Scientist: The target is a bacterial cupin domain: MILNNKPKMLDTTIIENNWRSRGFSFELWEDPPGQIWKDFRHETDELFMLLEGEVILTVGNKTLKPAIGEEVLIPAGVDHTVQTSSTTGSRWYYGYKIRR

The starting nanobody, numbered sequentially along its chain, is: QVQLQESGGGLVQPGSSLRLSCAASGFIFSLSRMHWVRQAPGKGPEWVSSISASGDITNYATSVKGRFSISRDNPSKTLYLQMNSLRPEDSAVYYCARLPPRYFEDDFLDSQYRGQGTQVTVSS

Colleague: All structures here are predicted, and each effect comes from a model's assessment of the interface, not from measurement.

Scientist: What does F104R do in the binder's CDR3?

Colleague: F104 only grazes target K38 and F40. The mutation is predicted to improve binding, making this candidate the current lead. Arginine packs against target F40 and hydrogen-bonds to the K38 backbone, probably anchoring the loop in a way phenylalanine cannot. Nearby, binder P101 gains a backbone hydrogen bond to target Y96, and binder R102 meets target V82.

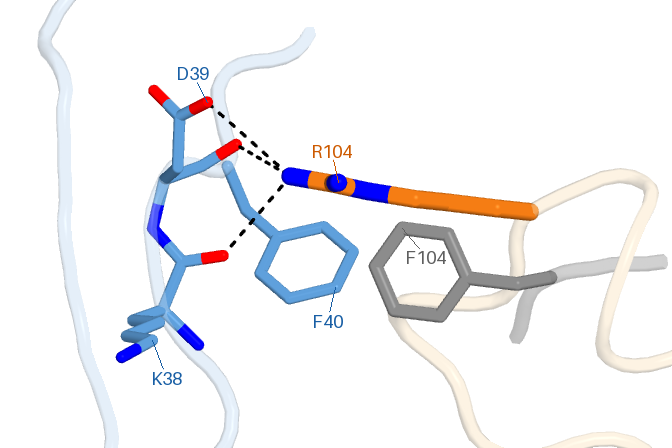
F104R beside target K38, D39 and F40, with the old side chain gray, the new one orange and target residues blue. Throughout, dashed lines are the polar contacts of just the one model drawn; some don't hold up in repeat predictions, and the text doesn't count them.

Scientist: And Y103W, next door?

Colleague: Binder Y103 makes only glancing contact with target F40. The swap is predicted to be neutral, so the current lead stays. Tryptophan finds no lasting partner, which suggests this side chain contributes little to the interface.

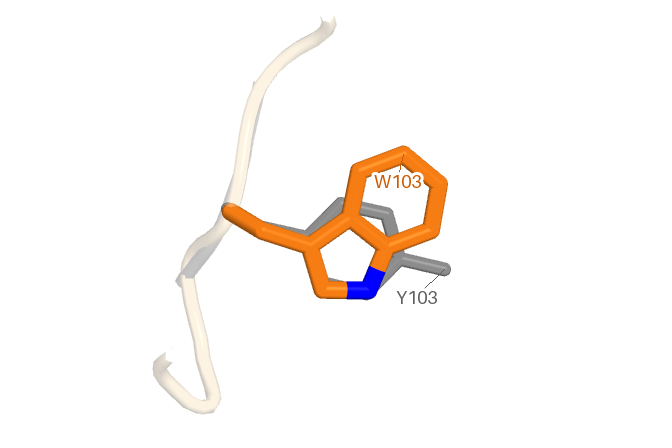
Y103W, with no target residue near enough to be drawn.

Scientist: What about R102H in the same loop?

Colleague: Binder R102 lies against target W37, F40 and V82, forms a salt bridge with E46 and hydrogen-bonds to H80. Histidine is predicted to be tolerated, with no gain, and is not kept. It contacts target F40, H42 and H80 and hydrogen-bonds to both histidines, perhaps offsetting the lost salt bridge.

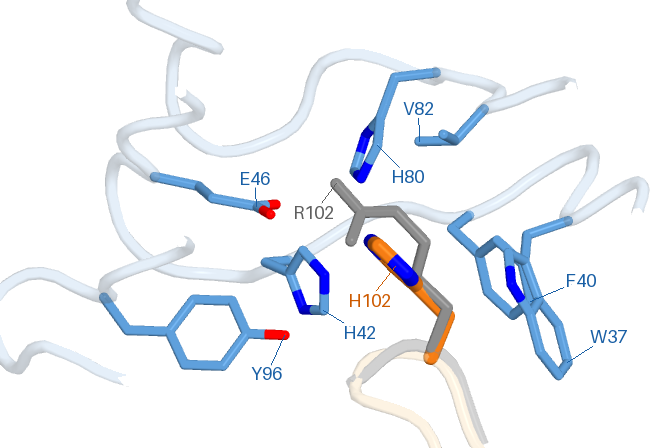
R102H among target W37, F40, H42, E46, H80 and V82.

Scientist: How does R102Y compare?

Colleague: It replaces the same arginine, with its links to target E46 and H80. This candidate is predicted to strengthen binding and becomes the current lead. Tyrosine packs against target W37, F40, E46, H80, V82 and W92, and hydrogen-bonds to E46. Its ring likely suits the largely aromatic pocket, while its hydroxyl satisfies the acidic group there.

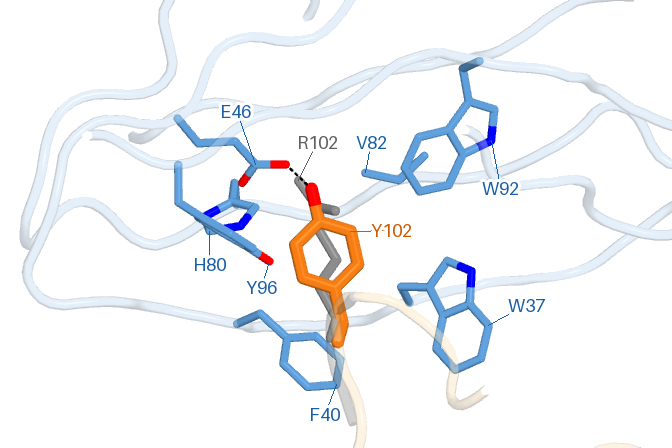
R102Y among target W37, F40, E46, H80, V82 and W92.

Scientist: Over in CDR1, what happens with R33D?

Colleague: Binder R33 rests against target E27, forms a salt bridge with it and hydrogen-bonds to S25. Aspartate is predicted to be severely damaging. The modelled complex is too uncertain to read new contacts from, but a negative charge facing target E27 would plausibly turn attraction into repulsion.

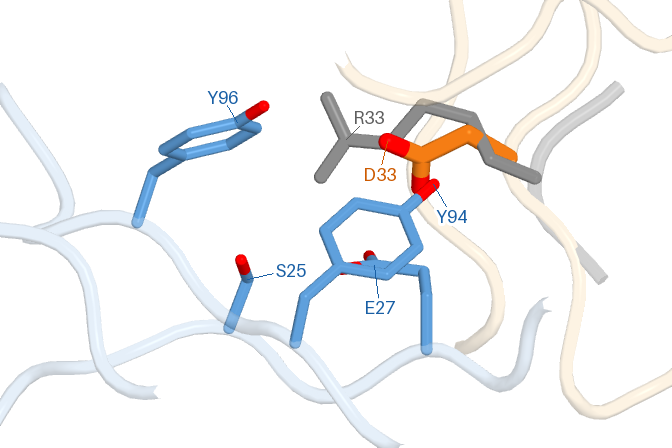
R33D near target S25, E27, Y94 and Y96.

Scientist: And Y113V, at the end of CDR3?

Colleague: Binder Y113 leans on target W29. Valine is expected to hurt a great deal. It has no persistent contact with the target, probably being too short to reach the tryptophan. Elsewhere, binder Y102 picks up target H42, while binder R33 loses its hydrogen bond to target S25.

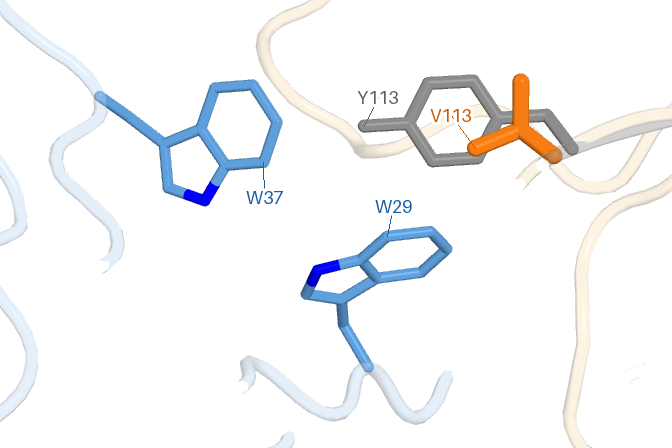
Y113V beside target W29 and W37.

Scientist: What does F108L do?

Colleague: F108, also in the binder's CDR3, has no stable contact with the target. Leucine is predicted to be beneficial, so the current lead now carries F104R+R102Y+F108L. It has no stable contact either, and the contacts do not explain the gain. An effect on the loop's shape is one possibility.

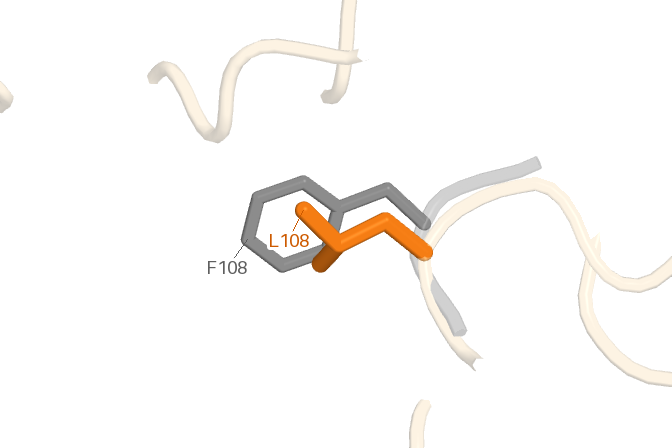
F108L, with no target residue close enough to show.

Scientist: Returning to binder position 104, how does R104N fare?

Colleague: In the current lead, R104 hydrogen-bonds to the backbone of target K38 and D39 and lies against F40. Asparagine is predicted to weaken binding. It holds none of those contacts. Although it can donate hydrogen bonds, it seems to lack the reach.

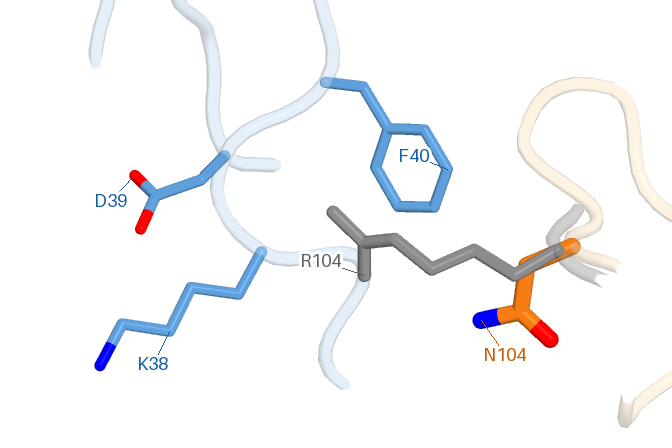
R104N beside target K38, D39 and F40.

Scientist: And R104Y?

Colleague: This replaces the same arginine along target K38, D39 and F40, and is predicted to impair binding. Tyrosine packs against target W37 and F40 and keeps the hydrogen bond to the K38 backbone, but not the one to D39. Extra ring packing apparently cannot replace arginine's positive charge and multiple hydrogen-bond donors.

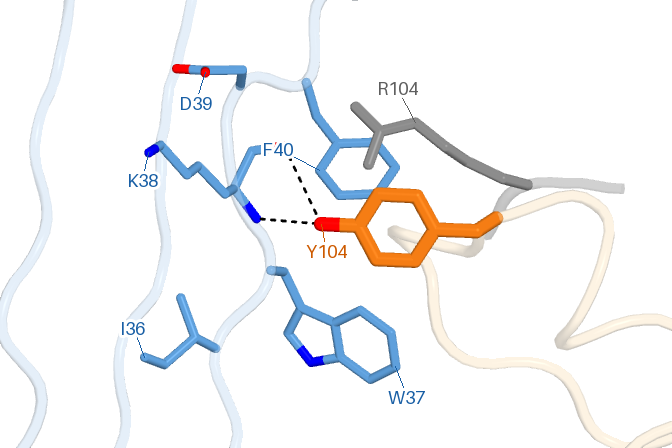
R104Y near target W37, K38, D39 and F40.

Scientist: In CDR2, what is the effect of I57L?

Colleague: Binder I57 sits against target I98. The mutation is predicted to leave binding about the same and is not carried forward. Leucine touches the same residue, so either shape seems adequate for this hydrophobic contact. Binder R98 also gains a hydrogen bond to the target L28 backbone, without evident benefit.

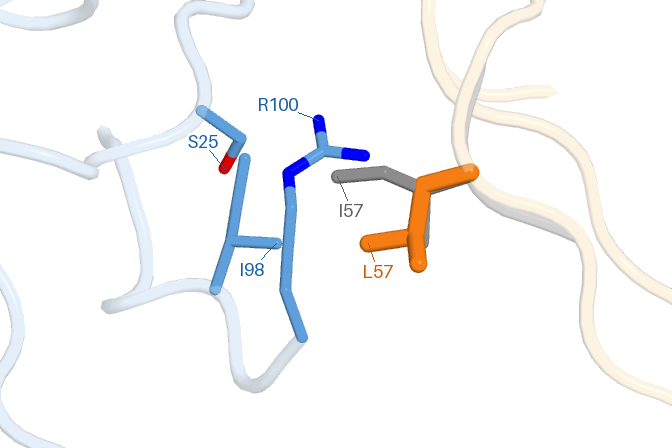
I57L near target S25, I98 and R100.

Scientist: What about L99F in CDR3?

Colleague: Binder L99 just brushes target W29. Phenylalanine is expected to hurt. It only skims target W29 and Y94, although binder P101 gains packing against target Y96. The contacts offer no clear cause; the larger ring may be awkward for the loop to accommodate.

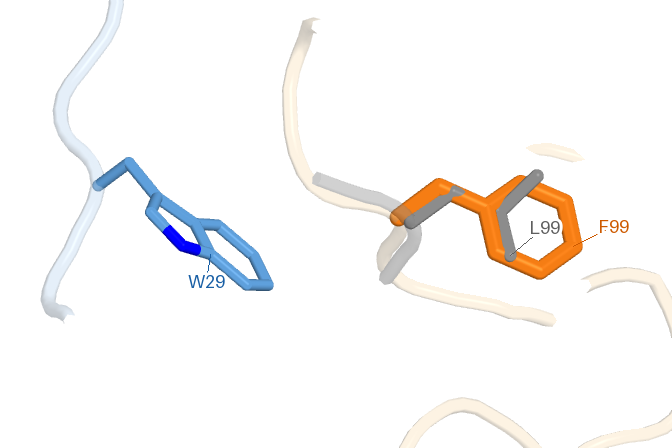
L99F beside target W29.

Scientist: Suppose the candidate carries Y102M.

Colleague: Binder Y102 fills the pocket of target W37, F40, E46, H80, V82 and W92, hydrogen-bonding to E46. Methionine is predicted to be deleterious. Only the F40 contact survives, suggesting that a flexible chain without a ring or hydroxyl fits poorly. Binder P101 also loses its hydrogen bond to target Y96, and binder R104 its packing against target F40.

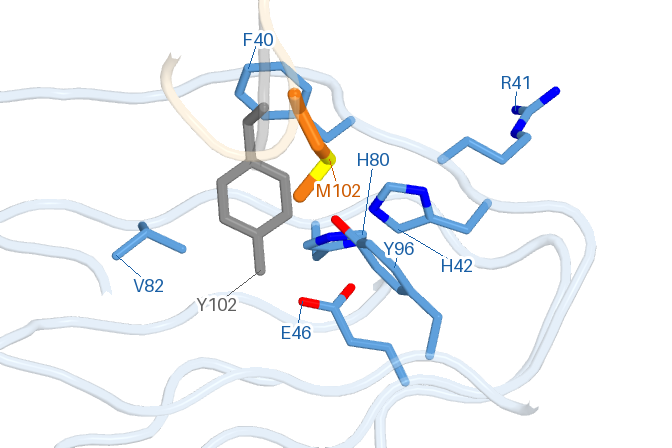
Y102M among target F40, H42, E46, H80, V82 and Y96.

Scientist: And the same residue type two places along, R104M?

Colleague: Binder R104 combines packing against target F40 with hydrogen bonds to the K38 and D39 backbone. This mutation is predicted to weaken binding sharply. Methionine keeps the packing but loses the hydrogen bonds, again pointing to arginine's charged tip. Why it fares worse than asparagine is not clear from the contacts.

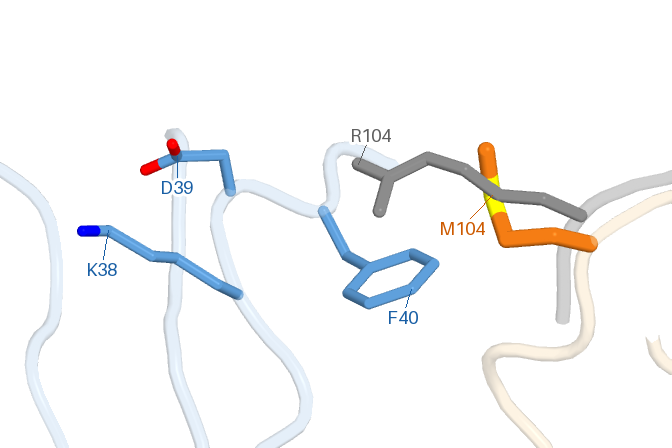
R104M beside target K38, D39 and F40.

Scientist: What happens with P100W in the binder's CDR3?

Colleague: P100 nestles against target W29 and W37. Tryptophan is predicted to be highly damaging. It keeps both contacts and adds target F40, V82 and W92, but binder Y102 loses target W37 and V82, and binder R104 loses its bond to the target D39 backbone. The new ring probably competes with Y102 for the pocket, and removing proline may also loosen the loop.

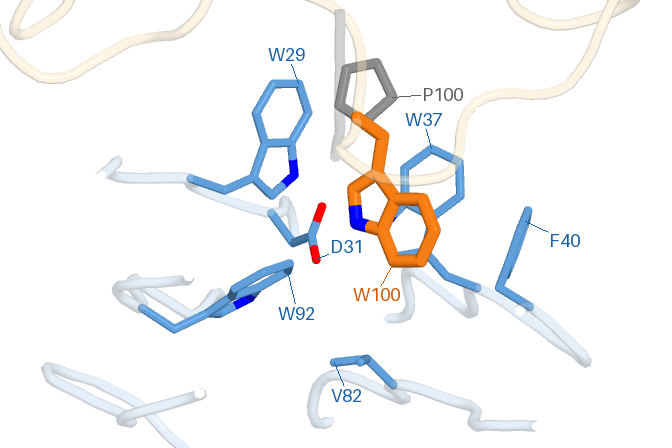
P100W among target W29, W37, F40, V82 and W92.

Scientist: How about Y102W?

Colleague: Binder Y102 occupies that pocket with its hydroxyl bonded to target E46. The mutation is predicted to impair binding greatly. Yet tryptophan retains all of tyrosine's packing partners, adds target H42 and F48, and hydrogen-bonds to H42, E46 and H80. Meanwhile, binder R104 loses its bond to the target D39 backbone. The larger ring may crowd the site and shift the loop, so more contacts need not mean a better fit.

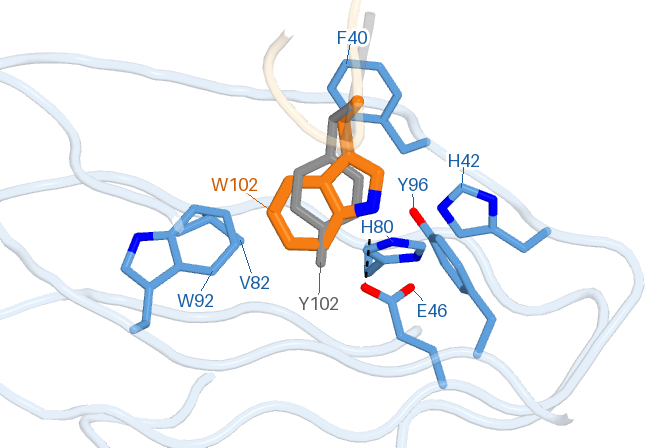
Y102W among target F40, H42, E46, H80, V82 and W92.

Scientist: Back in CDR1, what does R33Y do?

Colleague: In the current lead, R33 packs against target E27 and pairs with its charge. Tyrosine is predicted to weaken binding. It touches target E27 and Y96, and binder R98 gains a hydrogen bond to the target L28 backbone, but the salt bridge is gone. Together with R33D, this suggests that a positive charge suits the position best and a negative one least.

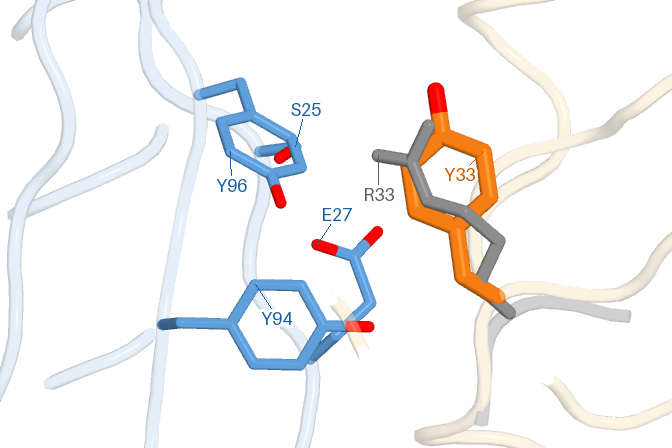
R33Y near target S25, E27, Y94 and Y96.

Scientist: And D56Q in CDR2?

Colleague: Binder D56 makes a salt bridge with target R20 and a backbone hydrogen bond to target R100. Glutamine is predicted to be neutral, and the current lead stands. It only brushes R20, and binder S54 loses its hydrogen bond to that residue too, while binder R98 gains one to the target L28 backbone. The R20 contacts may count for little, or the new bond may compensate.

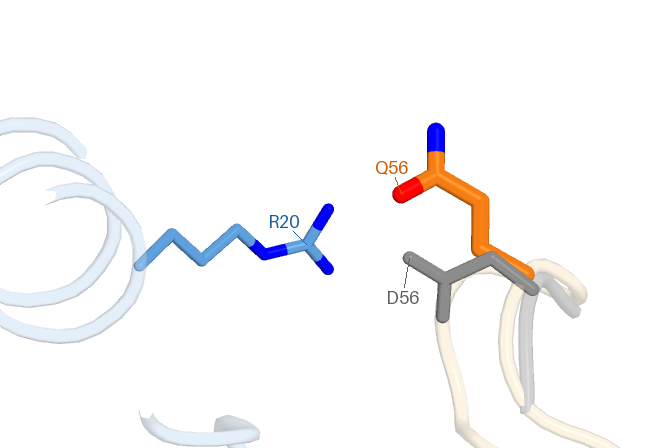
D56Q beside target R20.

Scientist: What about A53P in the same loop?

Colleague: Binder A53 touches target E27 and hydrogen-bonds to it through its own backbone. Proline is expected to hurt badly. The packing remains but the hydrogen bond disappears, most likely because proline has no backbone amide hydrogen to donate.

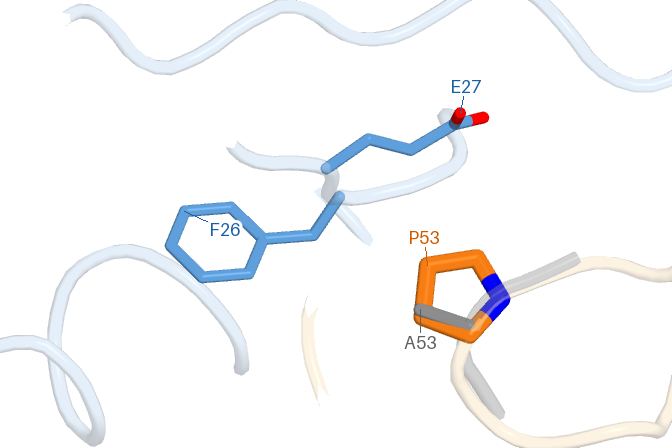
A53P beside target F26 and E27.

Scientist: How does R98I in CDR3 fare?

Colleague: Binder R98 lies against target W29 and forms a salt bridge with E30. Isoleucine is predicted to be strongly deleterious. It still contacts W29 but cannot pair with E30, suggesting that hydrophobic packing alone is not enough here.

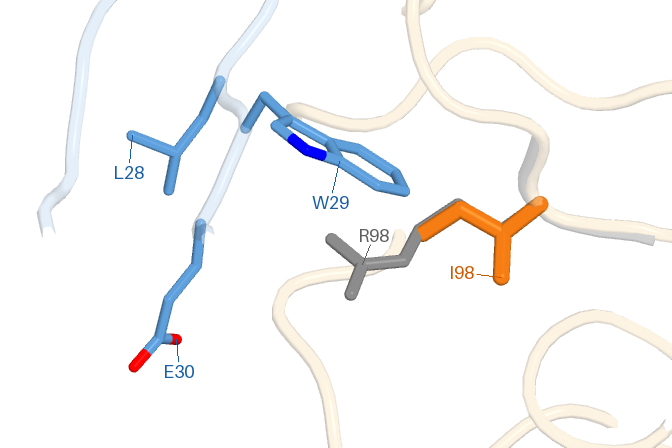
R98I near target L28, W29 and E30.

Scientist: Which candidate is best overall?

Colleague: The one carrying F104R+R102Y+F108L. It is predicted to bind far better than the starting nanobody, and its interface is modelled with confidence. Its sequence is: QVQLQESGGGLVQPGSSLRLSCAASGFIFSLSRMHWVRQAPGKGPEWVSSISASGDITNYATSVKGRFSISRDNPSKTLYLQMNSLRPEDSAVYYCARLPPYYREDDLLDSQYRGQGTQVTVSS

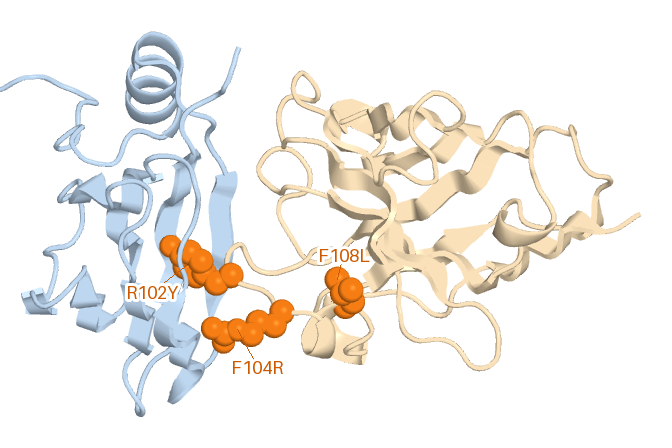
The whole final complex, with the target pale blue, the binder pale orange and the side chains that differ from the start as orange spheres.

Scientist: So what does this target want from a binder?

Colleague: The predictions favor a CDR3 that combines aromatic packing with well-placed polar groups. At binder position 102 they prefer tyrosine, which fits among target W37, F40, H80, V82 and W92 and hydrogen-bonds to E46. At 104 they prefer arginine, which lies along target F40 and reaches the K38 and D39 backbone. Around target W29 they favor keeping the binder's compact P100, aromatic Y113 and positive R98, the last paired with target E30. Leucine is preferred to phenylalanine at binder position 108, for reasons the contacts do not show.

Outside CDR3, they favor meeting target E27 with both a positive charge at binder position 33 and a free backbone amide at 53. Binder positions 56, 57 and 103 tolerate the one substitution tried at each.

They argue against giving up the salt bridges to target E27 and E30, shrinking binder Y113 to valine, placing proline at 53, or using an uncharged side chain at 104. They also disfavor methionine at binder position 102, phenylalanine at 99, and tryptophan at 100 or 102, even though those tryptophans touch more of the target.